# Mutations in an antibody Fv against prostate and testis expressed protein 1-like

The target is prostate and testis expressed protein 1-like from Canidae. The site combines its N-terminal segment, a neighbouring strand and a loop near the C-terminus.

Target sequence: MTEIIQCRMCHLQFPGEKCSRGRGFCIATENEVCMTGRIFKKDGTPWLTFMGCLEKCANVDKIKWSIYLVKFRCCRGYDLCNESL

Starting Fv: VH: EVQLQESGPSLVKPSQTLSLTCSVTGDSVSRNKWSWIRKFPGNKLEYMGYIIDNGSTYYHPSLKSRISITRDTSKNQYYLQLNSVTTEDTATYYCARGSLEYWGQGTSVTVSS VL: DIVLTQSPATLSVTPGDSVSLSCRASQSISVLLHWYQQKSHESPRLLIKYVKYRLSGIPSRFSGSGSGTDFTLSINSVETEDFGMYFCQQSLTKALTFGGGTKLEIK

Predicted starting complex, target first:
Amino acid sequence: MTEIIQCRMCHLQFPGEKCSRGRGFCIATENEVCMTGRIFKKDGTPWLTFMGCLEKCANVDKIKWSIYLVKFRCCRGYDLCNESL
Amino acid sequence: EVQLQESGPSLVKPSQTLSLTCSVTGDSVSRNKWSWIRKFPGNKLEYMGYIIDNGSTYYHPSLKSRISITRDTSKNQYYLQLNSVTTEDTATYYCARGSLEYWGQGTSVTVSS
Amino acid sequence: DIVLTQSPATLSVTPGDSVSLSCRASQSISVLLHWYQQKSHESPRLLIKYVKYRLSGIPSRFSGSGSGTDFTLSINSVETEDFGMYFCQQSLTKALTFGGGTKLEIK
Repeated sequence: MTEIIQCRMCHLQFPGEKCSRGRGFCIATENEVCMTGRIFKKDGTPWLTFMGCLEKCANVDKIKWSIYLVKFRCCRGYDLCNESL
Repeated sequence: EVQLQESGPSLVKPSQTLSLTCSVTGDSVSRNKWSWIRKFPGNKLEYMGYIIDNGSTYYHPSLKSRISITRDTSKNQYYLQLNSVTTEDTATYYCARGSLEYWGQGTSVTVSS
Repeated sequence: DIVLTQSPATLSVTPGDSVSLSCRASQSISVLLHWYQQKSHESPRLLIKYVKYRLSGIPSRFSGSGSGTDFTLSINSVETEDFGMYFCQQSLTKALTFGGGTKLEIK
């Protein structure tokens, strides 16, 4: 049986601000989990946060992407668990 | 198997503080979301608040000035403290986990002189 | 707070009847509506999440429908163990609220 949880969805959120685009929720079913991704500038300065549902999510510490660093965190223990990541 | 068990006094005098304990087995209170809900006479359910894995809490605005939810991870317990109770706080109190899929058995609390 | 209004308050039926319980929200809550059963001297039991997803162990005679503001819990061919209270609950906001309940009782 696949447990169903609600995840926070936000396509674009700047540091210290509320979600700027795509605030809502998604329902994670089957092999999906809640996720929060954070993007950092090259010098480590926070730039963007995004949230949603993701299949095969893995926790990742600051992977290089072009001139940015990306961090992922995954959770599925309770509804909207990705808001606190 | 996750199990939750409420404990505490069944009778509290007005103006006193109601303190309840939820004892958890089969999971850790350091993970997930842990809630308190109460059911008034007349079958009205009220969500009171929660504590989550990072220790953050949420309290329903109607209770915000009187409620505290805390935990002790070494005892695997979490707690409800409700200050300055009145007879209107008479209810059955439940602890629950996650998206409220696991509930304790409930403990009846009467506020009376 | 988001108000959930359940109707009817009491529903008297004979085992074998099929019934529908209504829950209406004071504002759109999309599909963030859940159903609980509570029998006398028991804790609430989560039946259905997100309108239509039955939890493990919930009989298929229970089904849910609706979106937005109007929601229905249906019980096809009520069995004697189904009598008790039924509550809807919304999770659109952190201030979770429950409906006032529908009592399903034997006629």

All structures and binding outcomes here come from computation, not measurement. Antibody residues are marked HC (heavy chain) or LC (light chain) and numbered sequentially along each chain; unmarked residues belong to the target.

In the starting model, the HC loops meet Gly77, Tyr78 and Asp79. The LC covers Ile4, Ile5, Gln6, Phe25 and Ile27, and also reaches Asp79.

## 1. HC I52W, HC D53F and LC L32N

These three mutations make the modelled interaction much weaker than that of the starting Fv. Originally, HC Ile52 and HC Asp53 lie against Tyr78, the aspartate also hydrogen bonding to it, while LC Leu32 covers Gln6 and Phe25. The mutant cannot be placed reliably. Crowding at Tyr78, removal of the hydrogen bond and poorer nonpolar cover for Phe25 could each contribute.

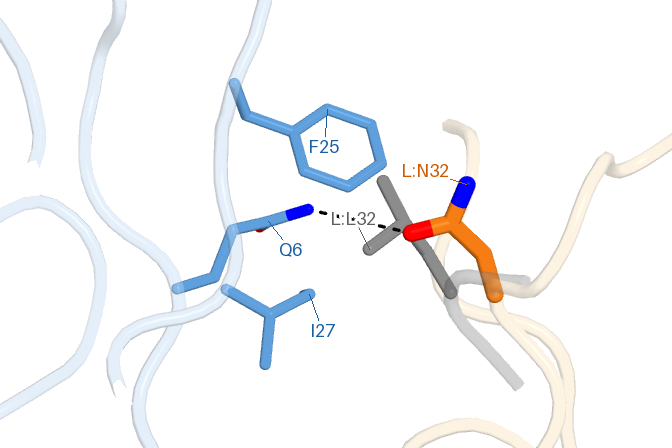
LC L32N is shown with the old side chain in gray, the new one in orange, and target Gln6, Phe25 and Ile27 in blue. Each close-up shows one of several predicted models, with close polar atoms joined by dashes; the discussion ignores those that don't recur across predictions.

## 2. LC L55M

Predicted binding is essentially unchanged by LC L55M, and the parent sequence is retained. Neither leucine nor methionine keeps a consistent target contact from this CDR-L2 position.

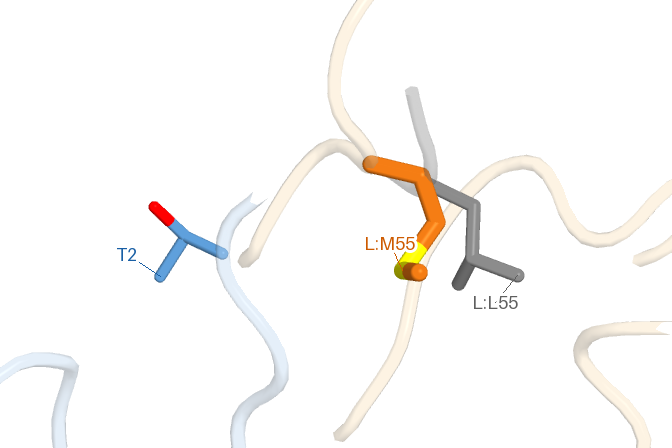
LC L55M is shown with target Thr2.

## 3. HC K33V and HC I52S

Pairing HC K33V with HC I52S gives a large predicted loss. Both original side chains rest on Tyr78, and shorter replacements may leave its ring poorly supported, although the mutant yields no dependable structure to confirm this.

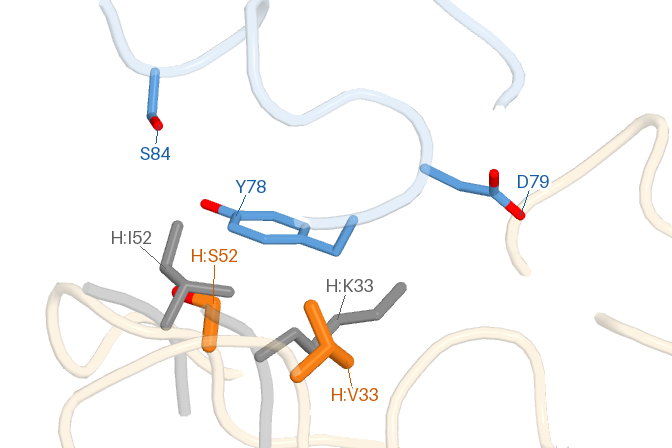
HC K33V and HC I52S appear with target Tyr78, Asp79 and Ser84.

## 4. LC L32Y and LC Y53S

The modelled interaction gets far weaker with LC L32Y and LC Y53S. In the parent sequence, LC Leu32 contacts Gln6 and Phe25, and LC Tyr53 lies on Ile4. The mutant's placement is uncertain, so excess bulk at the first position and lost packing at the second are both possible causes.

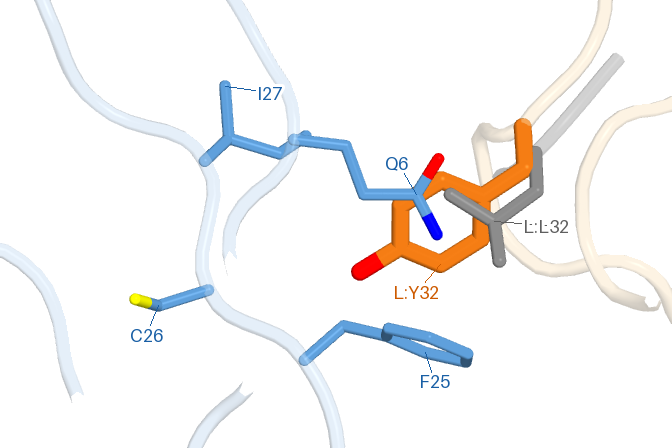
LC L32Y is drawn with target Gln6, Phe25 and Ile27.

## 5. HC N32I, HC S99Y and LC L32E

This triple mutant shows a large predicted loss. HC Asn32 normally hydrogen bonds to the Gly77 backbone, and HC Ser99 to Asp79. The new contacts are unresolved, but an isoleucine side chain cannot hydrogen bond, tyrosine may overfill the space beside Asp79, and glutamate would put a charge near nonpolar Phe25.

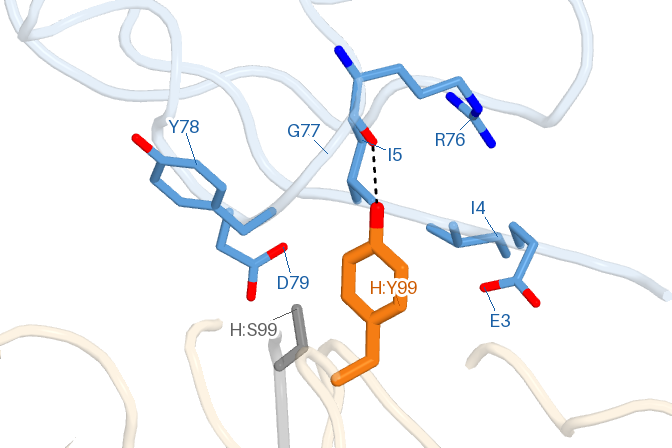
HC S99Y is shown with target residues including Ile5, Tyr78 and Asp79.

## 6. LC L32F and LC Y53K

Together, LC L32F and LC Y53K weaken the modelled interaction. No reliable arrangement emerges. Phenylalanine preserves nonpolar character beside Phe25 but may fit less well than leucine, while lysine lacks the ring that covers Ile4. Their effects cannot be separated.

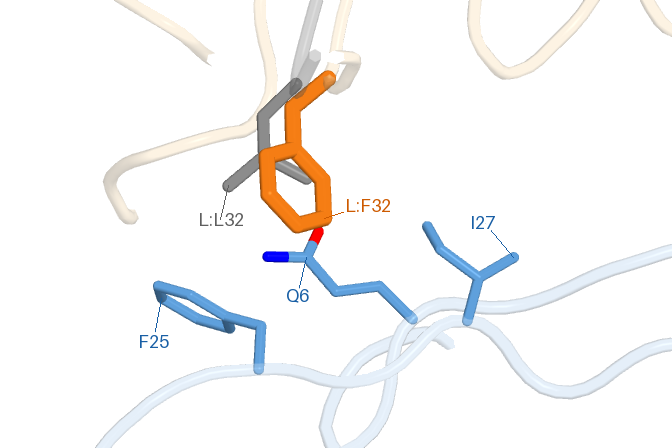
LC L32F appears with target Gln6, Phe25 and Ile27.

## 7. HC G98I

A predicted loss follows HC G98I. The original CDR-H3 glycine only grazes Tyr78, and the mutant has no well-defined binding geometry. A branched side chain may lack room here or disturb a loop shape that glycine permits.

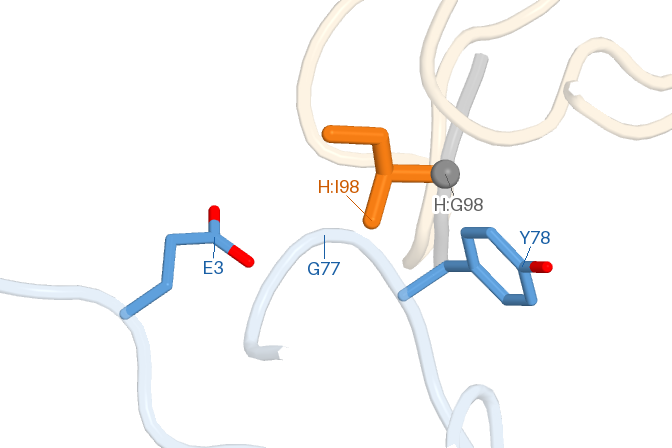
HC G98I is drawn with target Glu3, Gly77 and Tyr78.

## 8. LC K49R

The modelled interaction gets stronger with LC K49R, and this mutant becomes the parent sequence. At this framework position, arginine keeps both the lysine's salt bridge to Asp79 and its hydrogen bond to the Ile4 backbone. Elsewhere, HC Ser99 gains a hydrogen bond to the Asp79 backbone, while LC Ser30 loses contact with Phe25. The broader guanidinium group may hold Asp79 in a position that suits both chains.

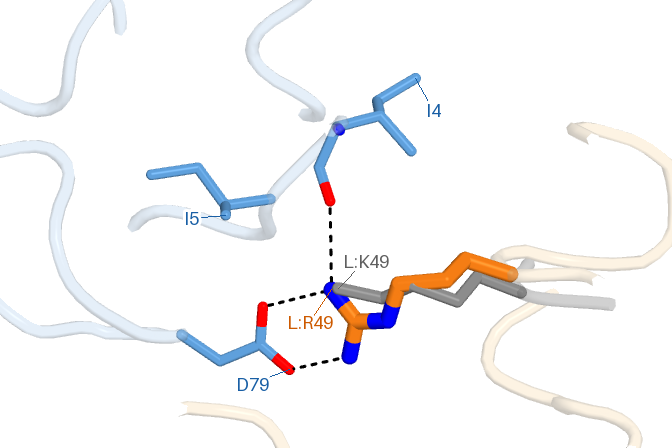
LC K49R is shown with target Ile4, Ile5 and Asp79.

## 9. HC K33E

On its own, HC K33E causes a large predicted loss. Glutamate sits against Tyr78 as lysine does, so the contacts alone do not explain the result. The charge reversal is plausibly unfavorable near acidic Asp79.

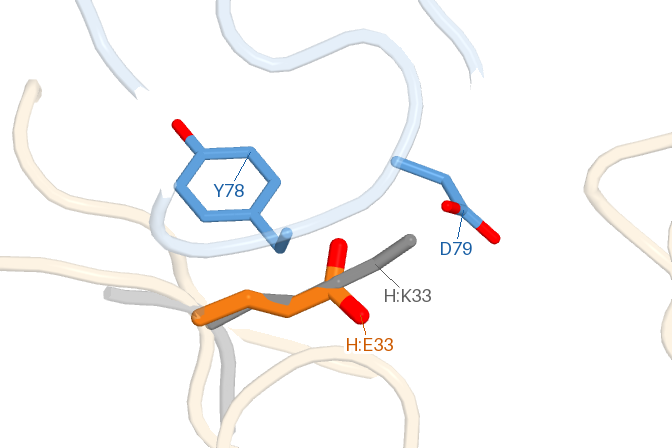
HC K33E appears with target Tyr78 and Asp79.

## 10. HC S99N, LC S30D and LC V51A

This combination gives a predicted gain, and all three mutations are carried forward. HC Asn99 keeps the serine's hydrogen bonds to the side chain and backbone of Asp79 and adds packing against Tyr78 and Asp79. LC Asp30 restores contact with Phe25, while LC position 51 has no lasting contact before or after.

A slightly larger polar residue may fill the space by Asp79 better, though no mutation is isolated. The gain comes despite LC Arg49 losing its bond to Ile4 and HC Glu101 approaching the similarly charged Glu3.

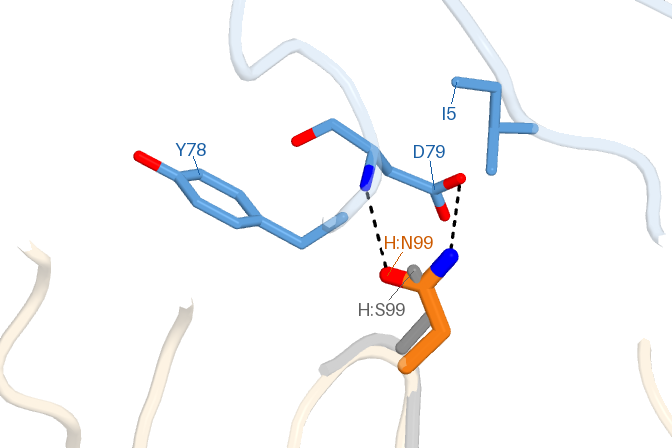
HC S99N is drawn with target Ile5, Tyr78 and Asp79.

## 11. HC N32L, HC K33F and LC L55F

With these three mutations, the modelled interaction is much weaker. In the parent sequence, HC Asn32 bonds to the Gly77 backbone, HC Lys33 flanks Tyr78 and LC Leu55 just brushes Met1. The mutant's contacts are uncertain, but removing both an amide and a positive charge from CDR-H1 is a plausible cause.

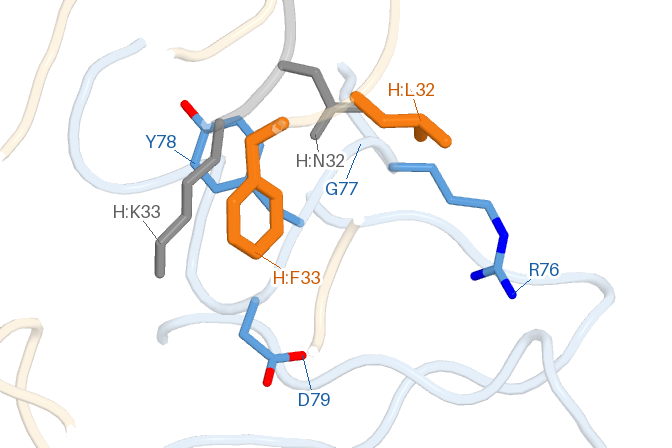
HC N32L and HC K33F are shown with target Arg76 through Asp79.

## 12. LC Y53L and LC L55N

LC Y53L with LC L55N produces a predicted loss. LC Leu53 still meets Ile4, but LC Asn55 gives up the marginal Met1 contact. Packing also disappears between HC Asn32 and Gly77 and between HC Asn99 and Tyr78. This suggests a shift across the interface that outweighs the accompanying separation of HC Glu101 from Glu3.

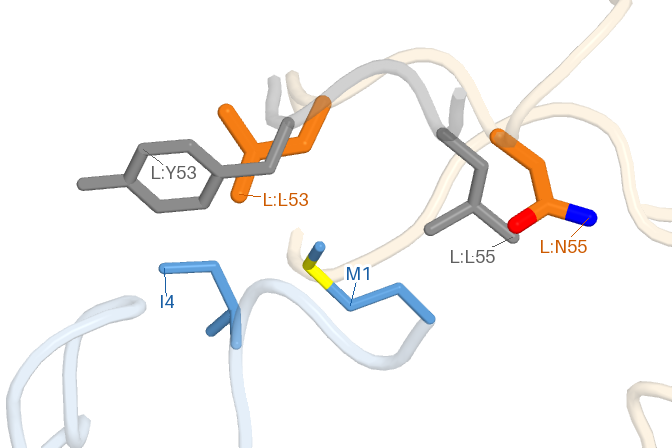
LC Y53L and LC L55N appear with target Met1 and Ile4.

## 13. LC Y50W and LC S56T

The mutant carrying LC Y50W and LC S56T has a weaker modelled interaction. Tryptophan covers Ile4, Ile5, Gln6 and Ile27 as tyrosine does, but lacks its hydrogen bonds to the Gln6 backbone and Asp79. The missing hydroxyl is a likely cause, although LC position 56 also loses Met1 and HC Asp53 stops packing against Tyr78. LC Arg49 regains its bond to Ile4, which is evidently not enough.

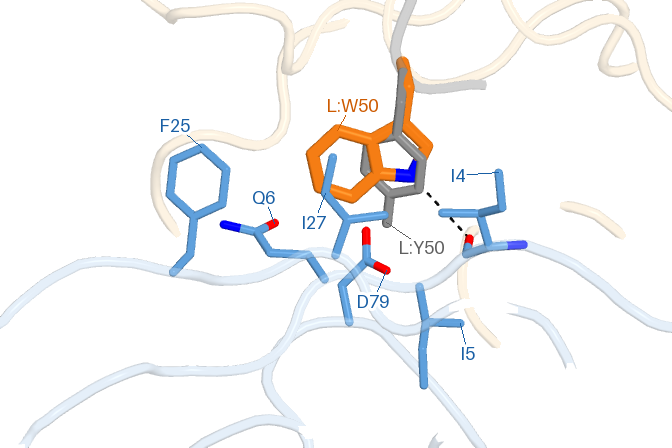
LC Y50W is drawn with target residues including Ile4, Gln6, Ile27 and Asp79.

## 14. HC L100M and LC L92E

HC L100M and LC L92E bring a predicted gain and join the parent sequence. Neither CDR3 position contacts the target consistently, before or after, so direct contacts offer no explanation. HC Glu101 is no longer close to Glu3, which may indicate a loop adjustment that eases repulsion.

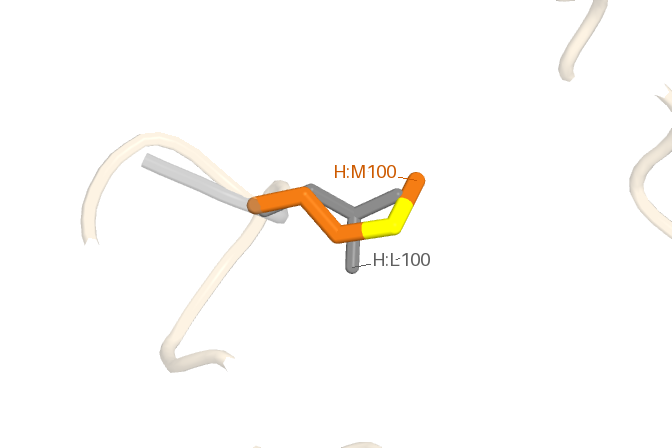
HC L100M is shown with no target residue near enough to draw.

## 15. HC N99F and LC D30N

Combining HC N99F and LC D30N results in a large predicted loss. HC Phe99 lies against Glu3 and Ile5, giving up the asparagine's packing with Tyr78 and Asp79 and its hydrogen bonds to Asp79. LC Asn30 only skims Phe25, while LC Arg49 recovers its Ile4 bond. The lost bonds to Asp79 probably matter most, though the mutations are not tested separately.

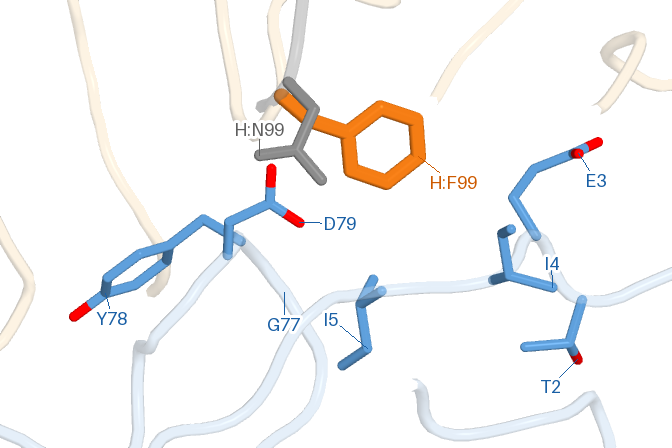
HC N99F appears with target residues including Glu3, Ile5, Tyr78 and Asp79.

## Final design

Mutant 14 is the best design, with a modelled interaction far stronger than at the start. It carries HC S99N, HC L100M, LC S30D, LC K49R, LC V51A and LC L92E. Confidence in its predicted interface is moderate.

Final Fv: VH: EVQLQESGPSLVKPSQTLSLTCSVTGDSVSRNKWSWIRKFPGNKLEYMGYIIDNGSTYYHPSLKSRISITRDTSKNQYYLQLNSVTTEDTATYYCARGNMEYWGQGTSVTVSS VL: DIVLTQSPATLSVTPGDSVSLSCRASQSIDVLLHWYQQKSHESPRLLIRYAKYRLSGIPSRFSGSGSGTDFTLSINSVETEDFGMYFCQQSETKALTFGGGTKLEIK

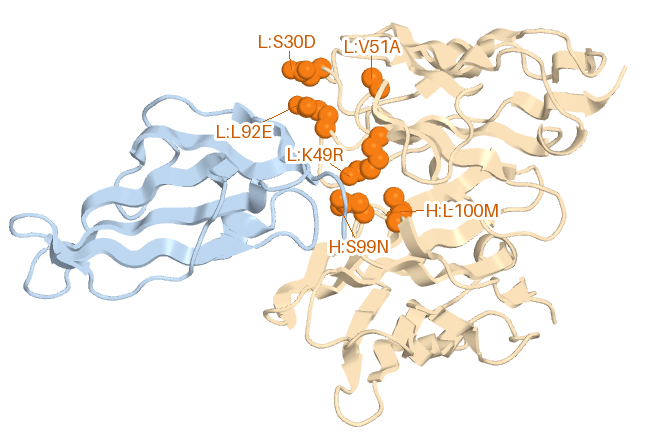
The whole final complex shows the target in pale blue, the Fv in pale orange and the side chains that differ from the start as orange spheres.

## What the target wants from a binder

The predictions favor polar partners around Asp79: arginine at LC 49 for the salt bridge, a compact hydrogen-bonding residue such as asparagine at HC 99, and tyrosine at LC 50, which also bonds to the Gln6 backbone and covers nearby isoleucines. Gly77 and Tyr78 are best served by HC Asn32, HC Lys33, HC Ile52 and HC Asp53, with glycine retained at HC 98.

On the strands, the models favor LC Leu32 against Phe25 and LC Tyr53 against Ile4. In the final model, LC Tyr53 and LC Ser56 also hydrogen bond to Glu3, and HC Glu101 to Thr2.

The clearest predicted liabilities are glutamate at HC 33 and isoleucine at HC 98, each tested alone. Combined mutants also argue, less directly, against aromatic residues at HC 99, replacing LC Leu32, and trading hydrogen-bonding side chains for nonpolar bulk.